Pyridoxamine 5'-phosphate oxidase from Streptomycetaceae poses a problem of mixed chemistry. At this site, aliphatic and aromatic side chains from helices and strands lie among threonines and charged residues, and a binder has to cover the greasy surface without leaving polar groups buried and unpaired.

The target sequence: MEETSGTQDAGGPAEGAARAGCPDGIRRALAEHTTVTLAYADEDGPQACAVLYAAGTTPDGAPALYFVTAAHTRHGRALGRPGARAAFTVQRDGQEWSGLRGVQGRGGCRPLSGAERDAGWRAYTARFPFVAADDRLRAALERTALWELRPDWLRLIDNAQGFGHKEEWGV

The starting nanobody (VHH): EVQLVESGGGLVQPGRSLTLSCAASGSSIRLYPMGWYRQAPGKQRELVAAIIEEFTAYADSVKGRFTISRDNAKNSIYLQMNSLRPEDTALYYCARNKSPTKTEYYWGQGTQVTVSS

Structure prediction before any mutation:
């Protein structure tokens, strides 16, 4: 059974099905960054790309990463297929070893429509206010697809809390 | 420190074309919205064209005549200006947000475009 906490957790007990929401420490760490490196596979093998993202929470409390890109990009073509998955990392460059901090994870990736898109768009524009600062920029982005990566596993590494400190969450 | 340097302005006759360039240094432009703005004498600075990833937007007055593009390898954006008119006369500025979460911009010094009829 999985238990979530602010201490090292390999991962926690078994009463009932649901439960443990994503720990606040992991949610805060996801909110600290604006660029995510996505890792995915296509017919040419492993691929990676960086996109701007906004962290959010779905209505049922699950973490989500929202980003904008076109479906015809290499990553858009690969991640737009049914059942597509990606791994990812977020971290700051230039960290000292004793203070290394970052999040890694993996999950399903898909373009959004309808009410889910509207909710994700609110998170994205709250994170990136330049989108709302000019009507022409906002209109251009509103015509593009908003994408969701919904993690089913996350790991925070945070050496400032002790060397090798980690927190995990998963469904 | 991010620096933006515009070039390619000049004096041209109506109906002619110019290409403006903006070279950025100090930071990549890839993940930032960028744009061209212009300011005619006595008027406020206005957005001409913007680019985010591969998506573009244009002021109505230039749509169909101007094209913005980006070259990530050269860390540059461009503005192709066709069918120039006297009302396009202005000082043209390149701009980039100072960070993805801010509305404050880095600005270039500008390049003058004069369309004389």

Every structure and outcome here was computed, and none was measured at the bench. Numbering is sequential along each chain, not by an antibody scheme. Each round mutated the template, the best design up to that point.

## Round 1: E53D+T103D

In the prediction, E53D+T103D seemed to hurt binding. It shortened an acid in CDR2 and added one in CDR3. Neither this variant nor the starting nanobody could be placed reliably on the target, so contacts offered no explanation.

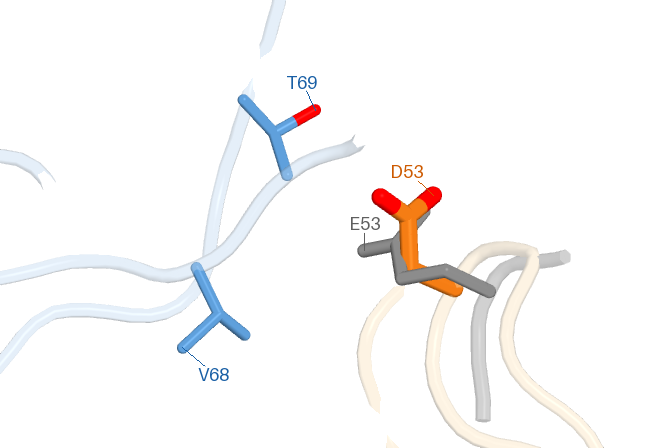
E53D near target V68 and T69, with the old side chain gray, the new one orange and target residues blue. These views use one predicted model apiece and draw its polar contacts as dashes; the text counts only contacts that most of the models share.

## Round 2: E53M+A57V

According to the prediction, E53M+A57V made the binder better at holding the target, and it became the template. A defined pose emerged, with CDR2 laying M53 against target strand residues A50, V51 and L52, and V57 against target helix residues L137, A140 and L141. The added hydrophobic surface probably suited these patches, though neither mutation could be credited alone.

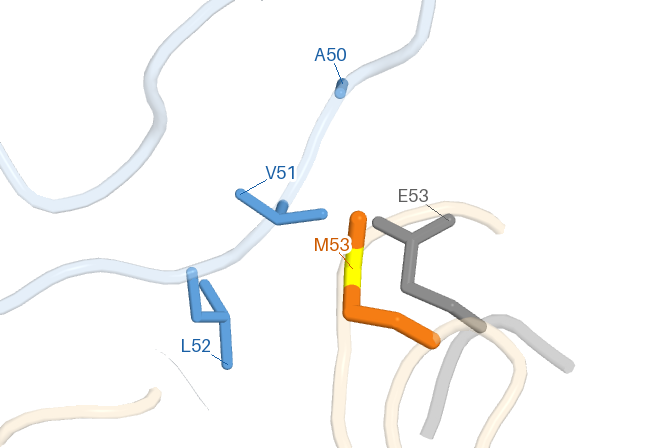
E53M beside target A50, V51 and L52, with the old binder laid onto the new pose.

## Round 3: P33L

With P33L, the binder was expected to bind better, and the mutation was kept. The CDR1 proline had touched only target F130, whereas leucine also reached L137, plausibly bridging two hydrophobic side chains.

The interface shifted too. Binder R30 gained a hydrogen bond to the target's A50 backbone, and binder L31 settled against T35 and L52. Framework residues E46 and L47 let go of target R136 and L137, respectively, giving up a salt bridge.

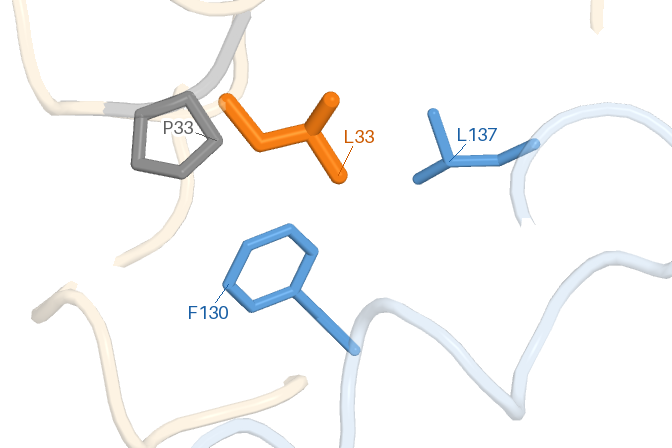
P33L beside target F130 and L137.

## Round 4: L31I+A59D

The predicted affinity of L31I+A59D was far lower than the template's. In CDR1, isoleucine only grazed target T35 and L52, where leucine had packed. In CDR2, D59 formed a salt bridge with target R136, which alanine had hardly reached. Lost packing may have outweighed the new charge pair, but the mutations were not separated here.

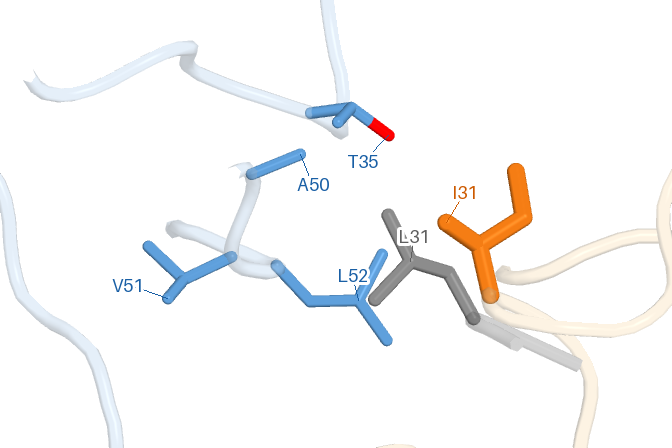
L31I beside target T35, A50, V51 and L52.

## Round 5: L33V+E54D

L33V+E54D seemed to hurt modelled binding badly. Valine still met target F130 and L137, and binder T103 picked up target A133. In CDR2, however, E54 had hydrogen-bonded to target T69 and the A70 backbone while resting against A70 and T73, and aspartate kept only the T73 contact. One methylene shorter, it probably could not reach those donors.

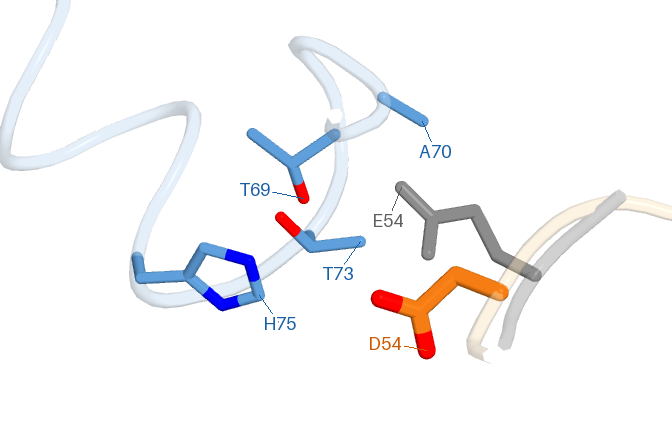
E54D beside target T69, A70, T73 and H75.

## Round 6: E54A

By the prediction, E54A left the binder worse at holding the target. Alanine lost both hydrogen bonds to the target's T69 and A70 and made no stable contact. This single mutation suggested that the glutamate side chain contributed in its own right.

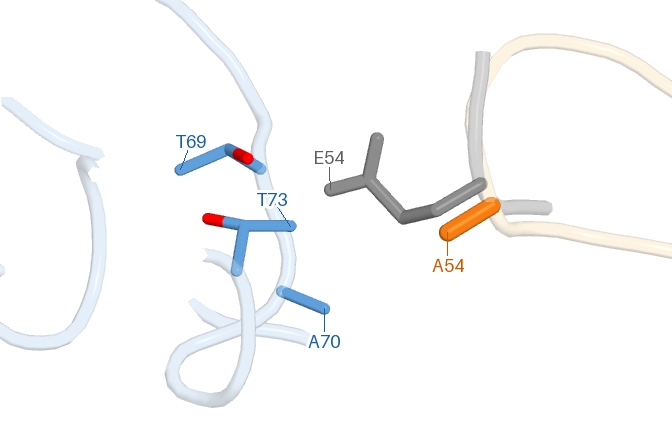
E54A beside target T69, A70 and T73.

## Round 7: V57W

With V57W, the binder was predicted to bind worse. Tryptophan kept valine's contact with target L137, lay against R136 and hydrogen-bonded to its backbone. These gains did not explain the result, though the bulky ring may have been awkward to accommodate.

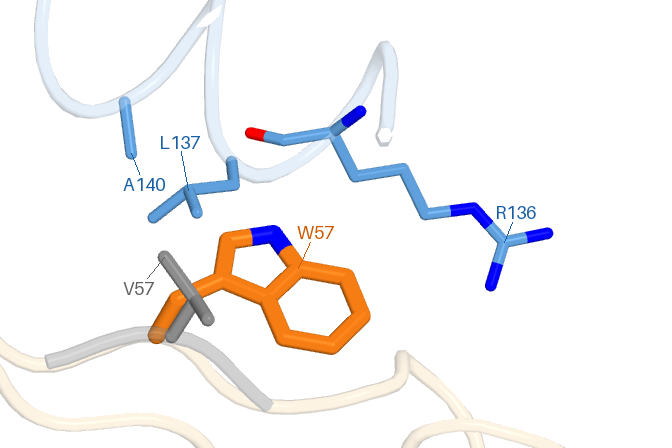
V57W beside target R136, L137 and A140.

## Round 8: L31I+E54L

The computed affinity of L31I+E54L fell far below the template's. I31 merely brushed target T35, while L54, unable to make glutamate's hydrogen bonds, lay against target C49. Binder I52 and M53 gained contacts along the target's A50 to L52 strand, but binder R30 lost its hydrogen bond and P100 left target L52 and F128. Disturbing two loops together apparently shifted the pose.

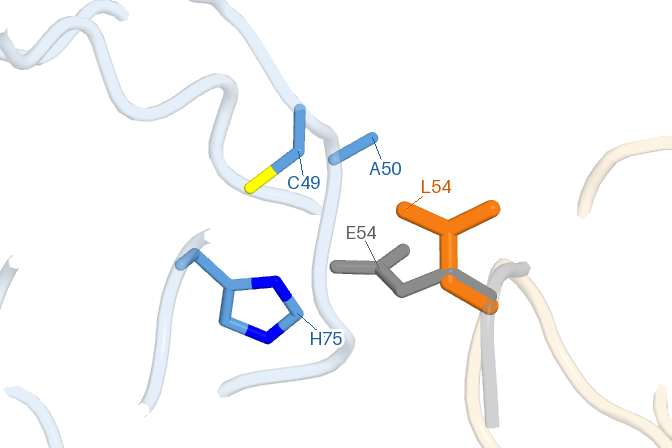
E54L beside target C49, A50 and H75, with the old binder laid onto the new pose.

## Round 9: P100V

P100V seemed not to matter for predicted binding, so proline stayed. In CDR3, valine preserved the packing against target L52 and F128 and added T34, while binder T101 lost F128. The gain and loss may have cancelled.

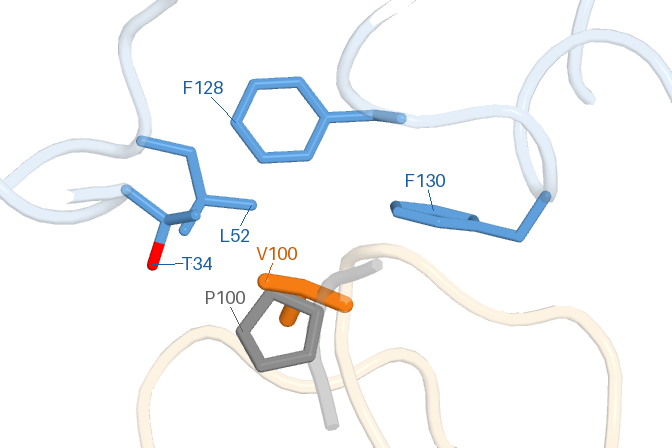
P100V beside target T34, L52, F128 and F130.

## Round 10: N97L

According to the prediction, N97L made the binder no better or worse at holding the target, and it was not kept. The CDR3 leucine sat against target F130, which asparagine had only skimmed. Perhaps offsetting this, binder R30 lost its bond to target A50, and binder T101 its contact with F128.

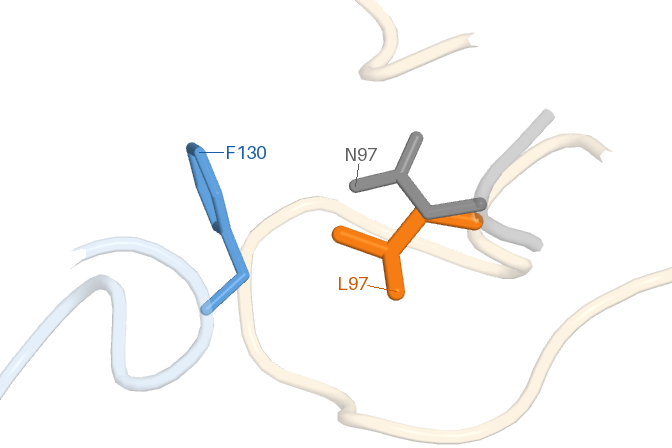
N97L beside target F130.

## Round 11: L31Y+P100L

With L31Y+P100L, weaker binding was expected. Tyrosine held target T35 but lost L52, while L100 added target F130 to proline's contacts. Binder I52 and M53 gained packing on the target strand, but R30, E54 and T101 gave up contacts with target A50, A70 and F128, respectively. Either larger side chain could have nudged the loops out of place.

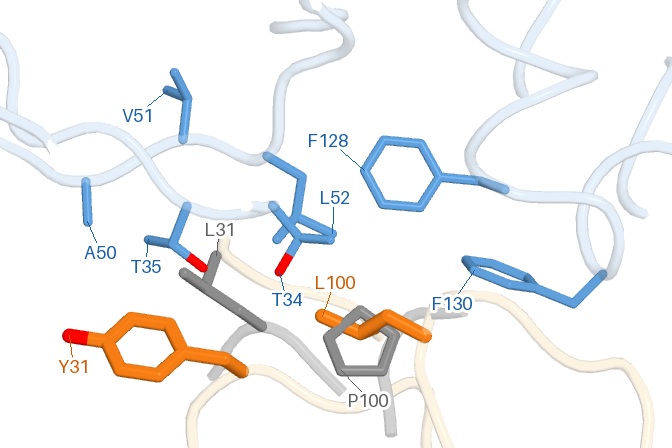
L31Y+P100L among target T34, T35, A50, V51, L52, F128 and F130.

## Round 12: M53H

The predicted affinity of M53H was much lower than the template's. By now methionine only lightly touched target L52, V68 and Y124. Histidine grazed L52 alone, and binder R30 lost its hydrogen bond. Such small changes hardly explained so large a drop, although a polar ring might sit poorly in these hydrophobic surroundings.

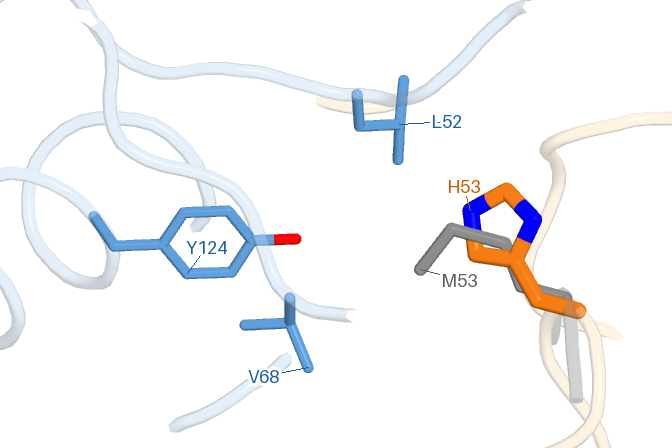
M53H beside target L52, V68 and Y124.

## Round 13: S28G

S28G seemed to help modelled binding and joined the template. Neither serine nor glycine at this CDR1 position made a lasting target contact, so the contacts gave no reason. Glycine may have allowed a backbone conformation that presented its neighbours better.

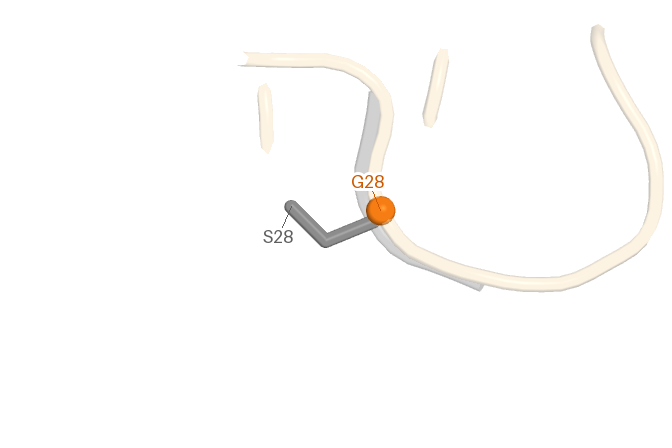
S28G, with no target residue close enough to be drawn.

## Round 14: E54S

In the prediction, E54S loosened the binder's hold. Serine scarcely reached target A70 and T73 and made neither of glutamate's hydrogen bonds. Polarity alone appeared insufficient.

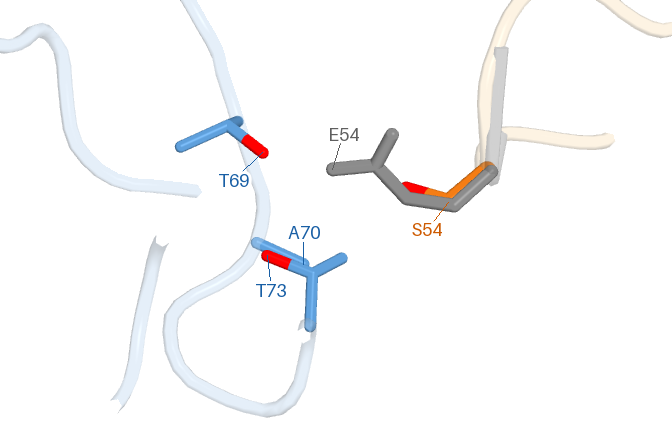
E54S beside target T69, A70 and T73.

## Round 15: L33W+M53V

With L33W+M53V, the binder was expected to bind far worse. Tryptophan retained target F130 and L137 and added D134, and binder T103 gained F130, but V53 lost even methionine's light contacts. Crowding at 33, a gap at 53 or both could have been responsible.

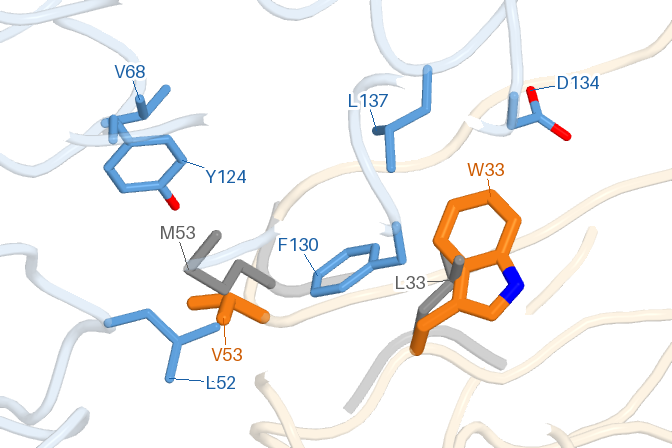
L33W+M53V among target L52, V68, Y124, F130, D134 and L137.

## Round 16: L31I

For L31I alone, computed affinity was far lower than the template's. Leucine had nestled against target T35, A50, V51 and L52, and isoleucine kept only L52. Since the two are isomers, branching next to the backbone probably spoiled the fit. This mutation could also account for much of the loss in rounds 4 and 8.

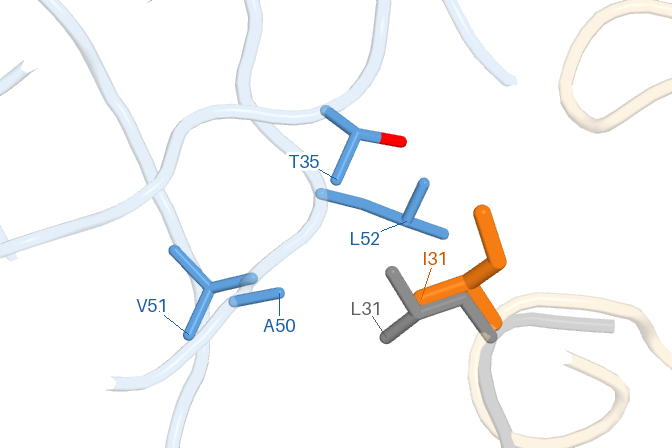
L31I beside target T35, A50, V51 and L52.

## Round 17: L33P+N97L

L33P+N97L seemed to hurt predicted binding. Restoring proline gave up target L137, and although L97 met target F130, binder T101 lost R127 and F128. With N97L neutral earlier and P33L favorable, the reversion was the likelier cause.

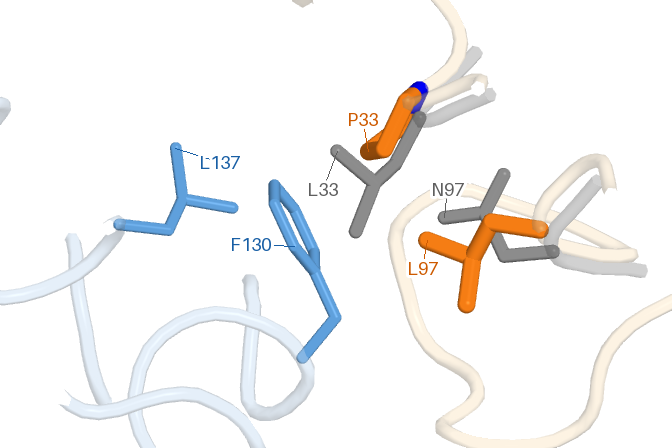
L33P+N97L beside target F130 and L137.

## Round 18: E54V

According to the prediction, E54V made the binder worse at holding the target. Valine rested on target T73 but offered no hydrogen-bonding group to T69 or the A70 backbone, echoing the other replacements here.

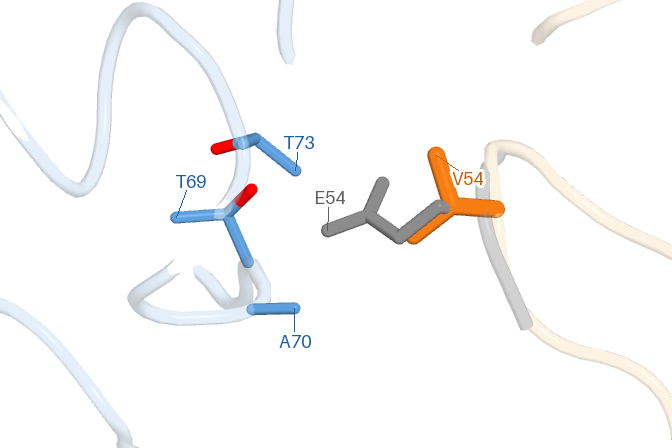
E54V beside target T69, A70 and T73.

## The final design

The best design came from round 13 and carried S28G+P33L+E53M+A57V. Its interface was confidently modelled, and its predicted binding was far better than the starting nanobody's.

Its sequence: EVQLVESGGGLVQPGRSLTLSCAASGSGIRLYLMGWYRQAPGKQRELVAAIIMEFTVYADSVKGRFTISRDNAKNSIYLQMNSLRPEDTALYYCARNKSPTKTEYYWGQGTQVTVSS

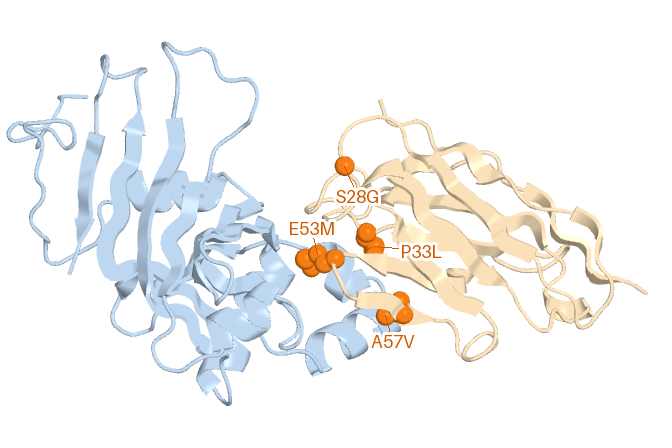
The final complex, with the target pale blue, the binder pale orange and side chains that differ from the start as orange spheres.

## What this target wants

The predictions favored well-fitted aliphatic side chains around a polar anchor. In CDR1, that meant leucine at 31 against target T35 and A50 to L52, and leucine at 33 spanning target F130 and L137, with glycine at 28 and R30 bonding to the target's A50 backbone. In CDR2, glutamate at 54 was the only residue tried there that bonded to target T69 and the A70 backbone. Methionine at 53 and valine at 57 were preferred nearby, and F55, never varied, covered target V68, T69, L141 and T144. CDR3 lay along target R127 to P129 and tolerated valine at 100 or leucine at 97.

The predictions argued against isoleucine at 31, histidine at 53, tryptophan at 57, and shorter or nonpolar residues at 54. Extra contacts from bulkier side chains were no guarantee of a better design, and shape and reach appeared to count for more.